Student: What is the target?

Tutor: It is an Hpt domain-containing protein from Enterobacterales, possibly just one domain of it. The site lies on helices and combines hydrophobic side chains with a few charged ones.

Student: Here is the target sequence: MSDPSFFQRFYVALEAYLQQAETEVRNGNLSAACKIAHKMLGLCQLFGTAEQTALCEQAENSQSLPNLRMILGDLRKMLTDNKSDRQ

And the starting nanobody: EVQLVESGGGLVQPGGSLRLSCAASGYTVSDEWHGWYRQAPGKGREFVAAIDPDGSTRYADSVKGRFTISRDNSKNTVYLQMNSLRAEDTAVYYCAALDLDGFGRIYWGQGTQVTVSS

Predicted starting complex, target first:
């Protein structure tokens, strides 16, 4: 009940927001993508790692689409690695 | 307007029990993620327990097996049952909620003091 289900739902939620942010970047919507990154930051601040939190903080503070795309890529790589480690 | 009010703290002997309550208003507790955090004097806030919208829970290693987070949706309240209390559990305990339906803001209560002493 406790550990595996909570982590699974945390990563599912974080992945869903990451996908939405990636879509907004593809559509050229910097402001919308940063707002989604702010929601990701809240999740990570309460329940994530320091590394996850730092990347989300960088994402929400991004001033350009190229920079934000790079940070979201880093986030995706980190989430893919963490999911594999848990399996 | 989101508000969280903690209650149930107090002075208790080692080995005793307390139940903390976090009464929420301005949103439905079953819709959001909640956590309990604590802060001892001179230290940063540390994670204690969390519950997600589906009711799945997570605990800090230091409290696992002794503390239980739960909620009562009919009372819009989140609980922390604390058993087998130790002196190192002495802290101000804070309830937190993450408002993902809104702007992703973290809301904190004002805290309730738990003191474990002989």
């Amino acid at each position: 009940m406790s550990d595996p289900s909570f982590f699974q739902r945390f990563y599912v939620a974080l992945e869903a927001y990451l996908q939405q942010a990636e879509t907004e970047v593809r559509n050229g919507n910097l402001s919308a993508a940063c707002k989604i990154a702010h929601k990701m930051l809240g999740l990570c601040q309460l329940f994530g790692t320091a590394e996850q939190t730092a990347l989300c903080e960088q994402a929400e503070n991004s001033q350009s689409l190229p920079n934000l795309r790079m940070i979201l890529g880093d986030l995706r790589k980190m989430l893919t690695d963490n999911k594999s480690d848990r399996q | 307007e989101v508000q969280l009010v903690e209650s149930g703290g107090g002075l208790v002997q080692p080995g005793g029990s307390l139940r903390l309550s976090c009464a929420a208003s301005g949103y439905t507790v079953s819709d959001e993620w909640h956590g309990w955090y604590r802060q001892a004097p001179g230290k940063g806030r540390e994670f204690v327990a969390a519950i997600d919208p589906d009711g799945s829970t997570r605990y800090a290693d230091s409290v696992k097996g002794r503390f239980t987070i739960s909620r009562d949706n009919s009372k819009n309240t989140v609980y922390l049952q604390m058993n087998s209390l130790r002196a190192e559990d002495t802290a101000v305990y804070y309830c937190a909620a993450l408002d993902l339906d809104g702007f992703g803001r973290i809301y904190w209560g004002q805290g309730t003091q738990v003191t474990v002493s002989s």

Tutor: Numbering runs sequentially along each chain, without an antibody scheme. All structures and binding effects here are computed, not measured. Each variant is compared with the reference, the best design so far.

Student: What does R58F do in the binder's CDR2?

Tutor: The predicted effect is strongly negative. R58 rests against target F6 and F7, and the variant has no reliable pose. A rigid ring may be a poor substitute for arginine's flexible chain and polar tip.

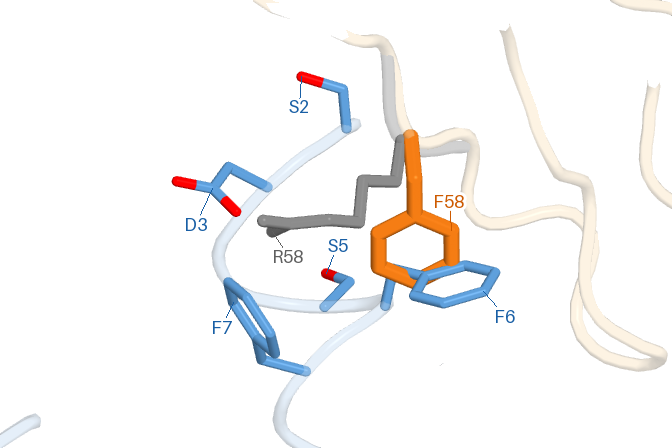
R58F overlaid on the earlier pose near target F6 and F7, with the old side chain gray, the new one orange and target residues blue. Each close-up shows one of several predicted models, with close polar atoms joined by dashes; the text follows the consensus of the predictions, so the two can differ.

Student: And F103E, in CDR3?

Tutor: Predicted binding is essentially unchanged. F103 only grazes target H38 and K39, and glutamate grazes H38, so the ring seems dispensable.

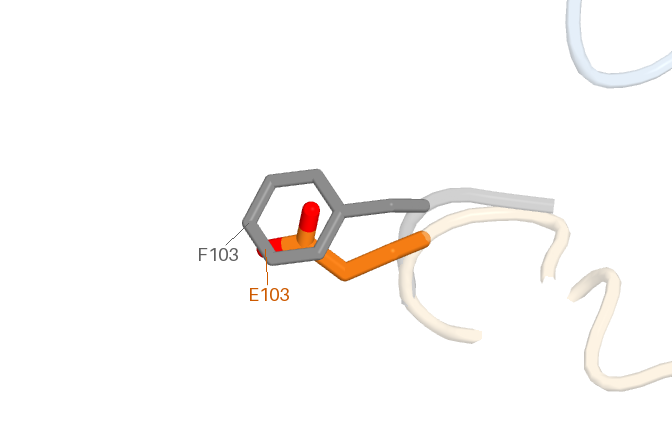
F103E, with no target residue close enough to draw.

Student: What about A96G?

Tutor: It is expected to be a much weaker binder. A96 hardly reaches target L46, yet the docking becomes uncertain. That contact explains little; glycine may loosen the base of CDR3.

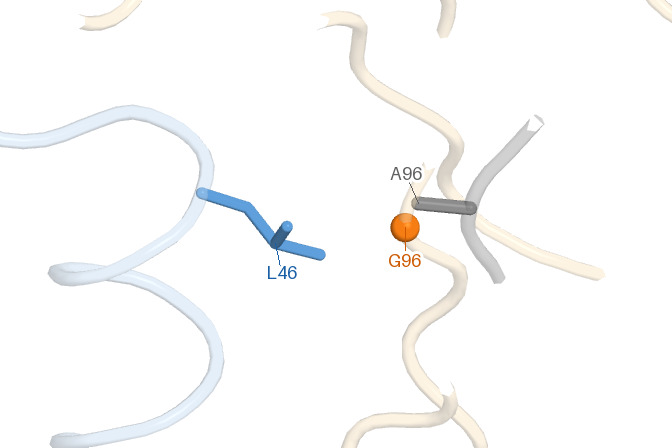
A96G beside target L46.

Student: How does L100I+G104R fare?

Tutor: The predicted effect is strongly negative, with no dependable pose. L100 lies against target Y17, K39 and L43, and its backbone hydrogen-bonds to K39. G104 skims H38, K39 and G42. Altered branching or a bulky positive charge near K39 could be responsible.

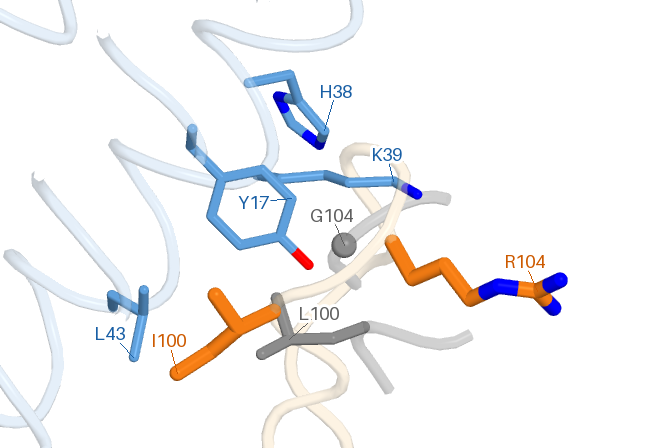
L100I+G104R overlaid on the earlier pose near target Y17, H38, K39 and L43.

Student: What happens with A50I?

Tutor: A far weaker binder is expected. A50 sits against target F6 and F47, and isoleucine yields no settled pose, probably because those rings leave little room.

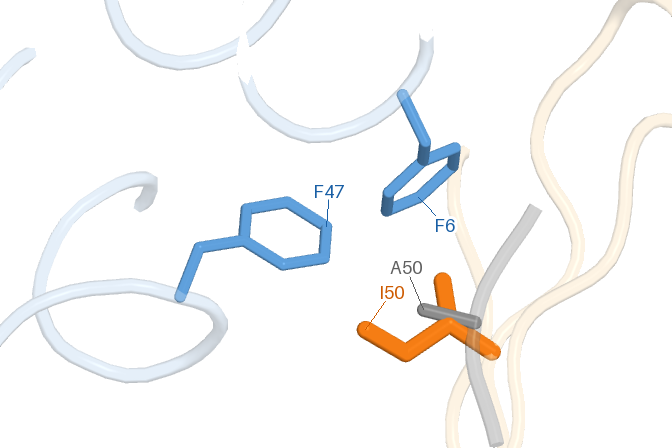
A50I beside target F6 and F47.

Student: And Y59M?

Tutor: The predicted effect is positive, and this becomes the reference. Y59 touches target S2, whereas methionine makes no lasting contact, so the contacts do not explain the gain.

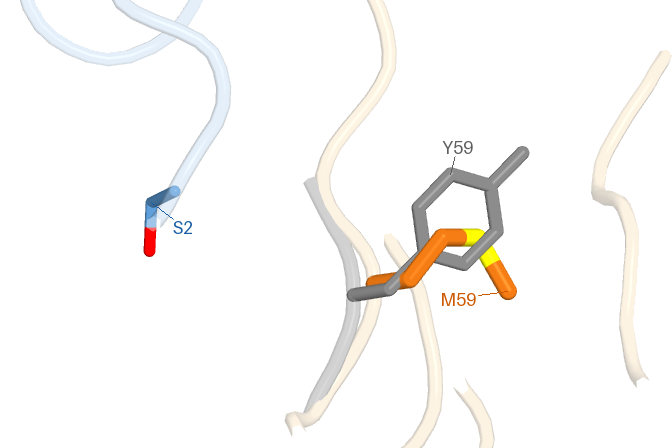
Y59M beside target S2.

Student: What does D54G do?

Tutor: Its predicted effect is neutral, so the reference stays. The salt bridge from D54 to target R9 goes, but binder D52 also pairs with R9 and now packs against it, which may compensate.

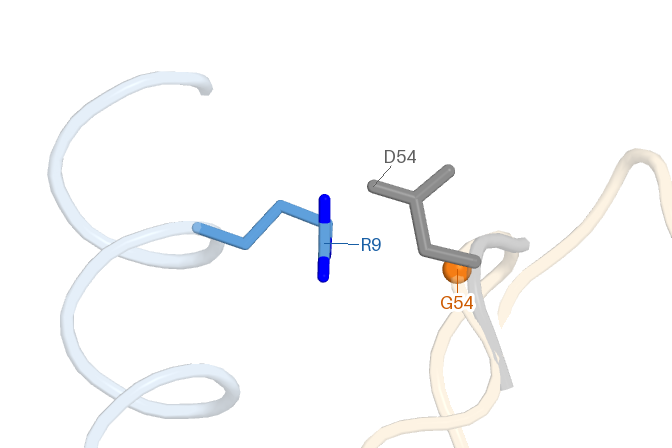
D54G beside target R9.

Student: What about D52E?

Tutor: This is expected to be a much weaker binder, with no trustworthy pose. D52 touches target F6 while pairing with R9. Glutamate keeps the charge, so its extra length is the likely problem.

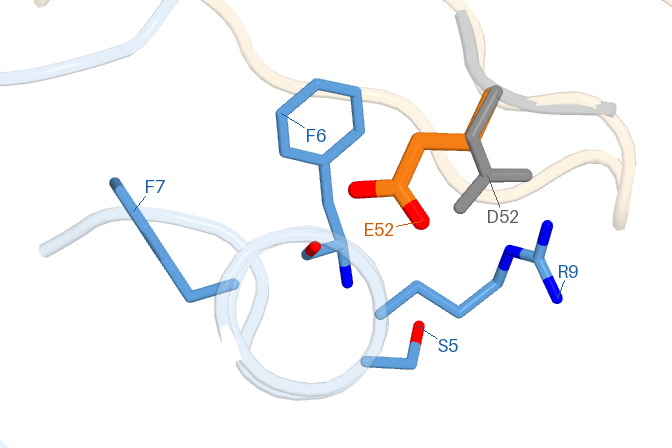
D52E overlaid on the earlier pose near target F6 and R9.

Student: And T57K?

Tutor: Predicted binding hardly moves, and the substitution is not kept. T57 brushes target D3 and F6. K57 forms a backbone-to-backbone hydrogen bond with D3, but no salt bridge.

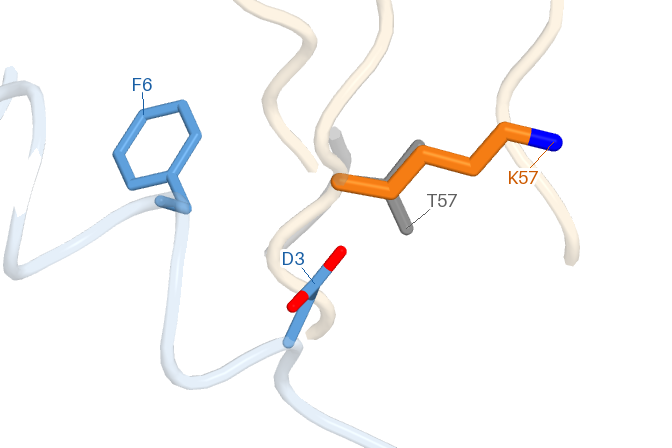
T57K beside target D3 and F6.

Student: How about L98F+F103D?

Tutor: The predicted effect is strongly negative, and the pose becomes uncertain. L98 fits against target G42 and L43, where a ring may be too large. Since position 103 tolerates glutamate, L98F is the likelier cause, though it is not isolated.

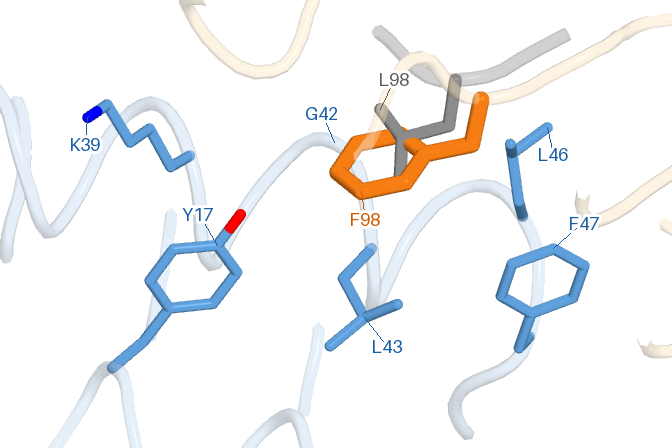
L98F among target G42, L43 and L46.

Student: What comes of D101L+F103E?

Tutor: It is expected to be a much stronger binder and becomes the reference. Position 101 has no steady contact before or after, and 103 still only grazes target H38 and K39. F103E alone was neutral earlier, which points to D101L or the combination, perhaps acting through loop shape.

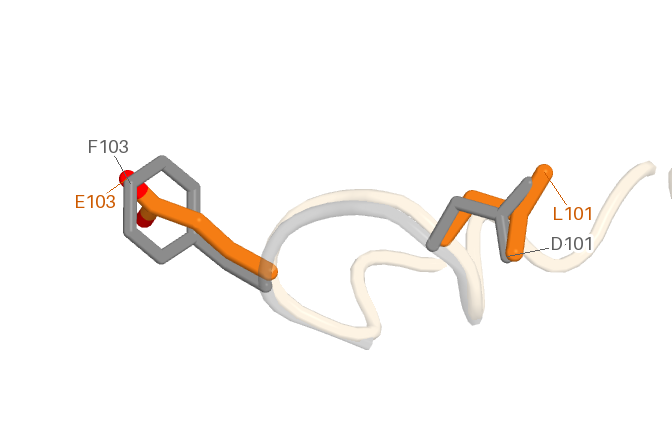
D101L+F103E, with no target residue close enough to draw.

Student: And G35S+S56N?

Tutor: The predicted effect is positive, so both pass into the reference. In CDR1, S35 reaches target F47, which glycine did not. N56 keeps the contacts with target S5 and F6 but loses serine's hydrogen bond to R9, while packing on R9 shifts from binder D54 to D52. Filling space beside F47 may help, but neither substitution is tested alone.

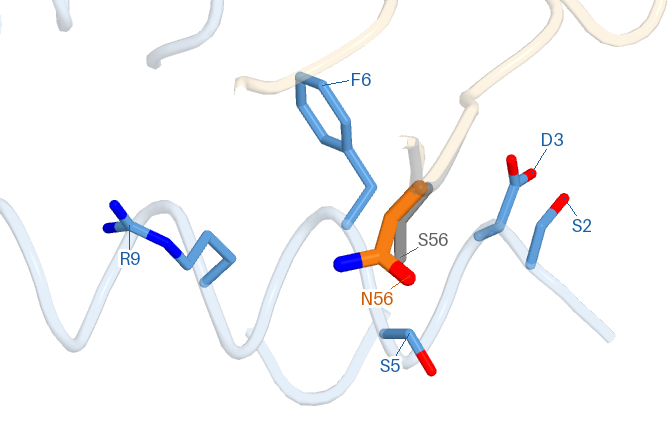
S56N near target S5, F6 and R9.

Student: What about A50D+R58V?

Tutor: A far weaker binder is expected, without a credible pose. Aspartate would put a charge against target F6 and F47. In this reference, R58 touches target D3, F6 and F7 and hydrogen-bonds to the F47 backbone, which valine's side chain cannot do. Either could be costly.

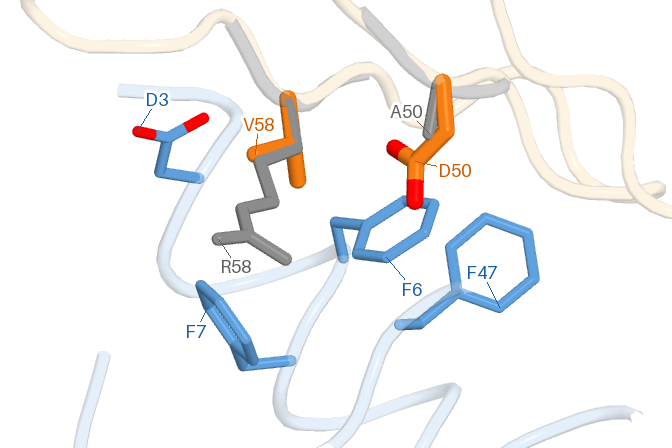
A50D+R58V overlaid on the earlier pose near target D3, F6, F7 and F47.

Student: And S35T+R58E?

Tutor: Here the predicted effect is negative. T35 touches target L46 as well as F47, but binder Y37 stops packing on L46. E58 retains F6 and F7 while losing D3 and the bond to F47, and binder M59 loses a backbone hydrogen bond to D3. Charge repulsion from D3 may contribute.

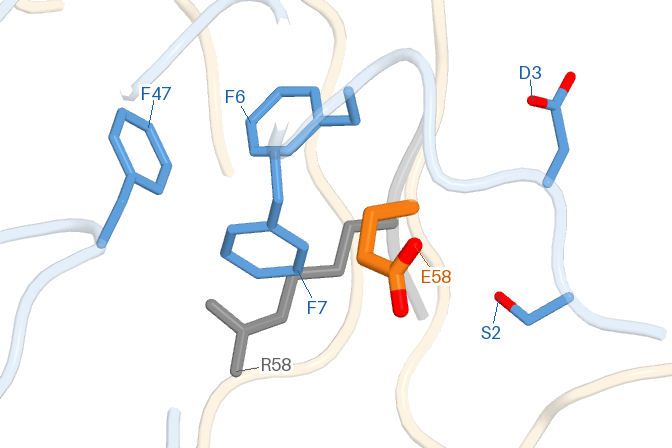
R58E near target D3, F6, F7 and F47.

Student: What does N56Y+L100D do?

Tutor: The predicted effect is strongly negative. Y56 trades target F6 for R9, and binder D52 and D54 also gain R9 contacts. D100 adds hydrogen bonds to target Y17 but gives up leucine's packing on K39 and L43. The new polar contacts may not repay that lost hydrophobic cover.

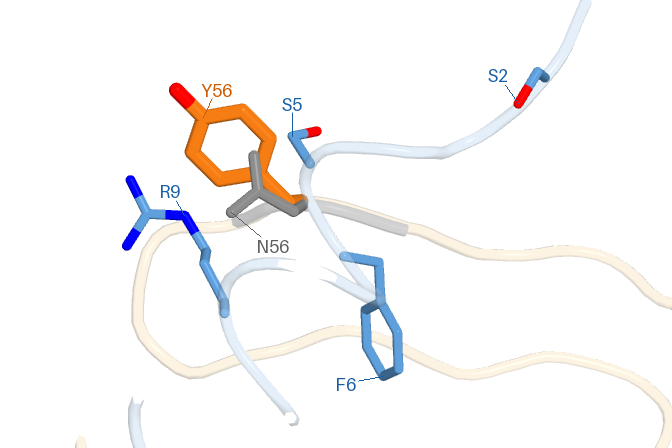
N56Y near target S5, F6 and R9.

Student: How does D52L+L98V compare?

Tutor: It is expected to be a much weaker binder. L52 still touches target F6 and R9 but has no charge to complement R9. V98 keeps G42 and swaps L43 for L46. Binder N56 loses S5 and F6, and R58 loses D3. New contacts from W33 to A13 and D54 to R9 apparently cannot compensate.

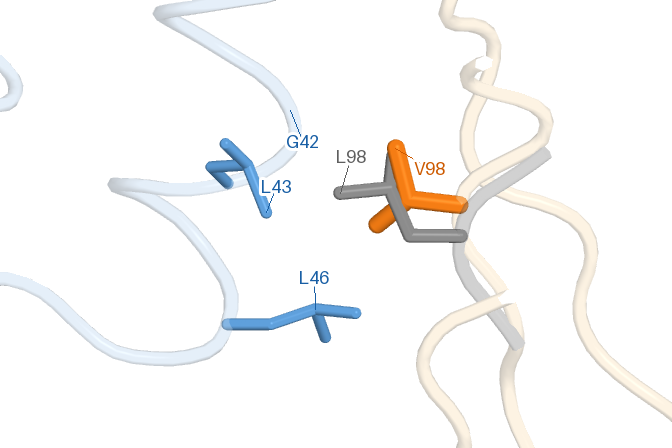
L98V beside target G42, L43 and L46.

Student: And S35Y+L98I?

Tutor: The predicted effect is strongly negative, with no convincing pose. Tyrosine may overfill the space beside target F47, or isoleucine's branching may fit poorly against G42 and L43.

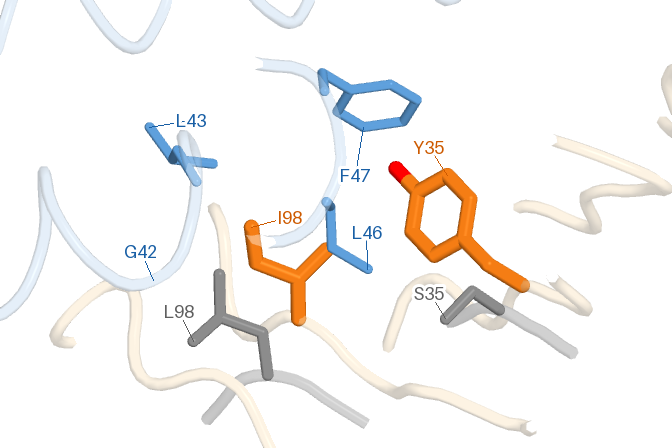
S35Y+L98I near target G42, L43, L46 and F47.

Student: What about W33F, in CDR1?

Tutor: A weaker binder is expected. W33 lies against target F6, R9, F10, L43 and F47. Phenylalanine reaches them all and adds A13, so the larger tryptophan presumably fills the space better.

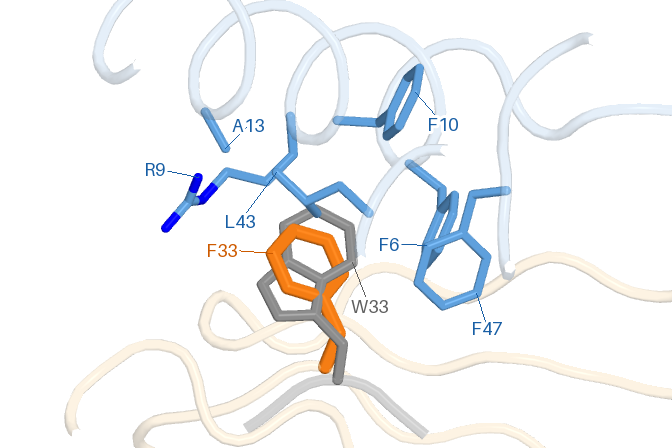
W33F among target F6, R9, F10, A13, L43 and F47.

Student: Which design is best overall?

Tutor: The one carrying G35S+S56N+Y59M+D101L+F103E. It is expected to be a much stronger binder than the start, and its modelled interface is confident.

Its sequence is: EVQLVESGGGLVQPGGSLRLSCAASGYTVSDEWHSWYRQAPGKGREFVAAIDPDGNTRMADSVKGRFTISRDNSKNTVYLQMNSLRAEDTAVYYCAALDLLGEGRIYWGQGTQVTVSS

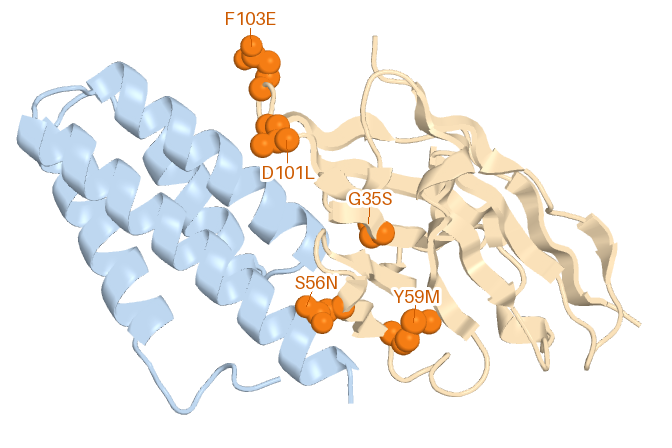
The final complex, with the target pale blue, the binder pale orange and side chains that differ from the start as orange spheres.

Student: So what does this target want from a binder?

Tutor: The predictions favor closely fitted cover over target F6, F10, L43, L46 and F47. On the binder, that means tryptophan at 33, small residues at 35 and 50, and alanine kept at 96. Leucines at 98 and 100 look preferable, though their replacements all come in pairs. Y37, I106 and W108 cover target L46, but their alternatives are untested.

Around that core, the predictions favor a short acid at binder 52 near target R9, and arginine at 58 reaching target D3 and the F47 backbone. Positions 54, 57 and 103 tolerate change, while M59 and the L101/E103 pair help despite little side-chain contact. Avoid extra bulk at 50, a longer acid at 52 and a smaller ring at 33, and be wary of charges against the hydrophobic patch.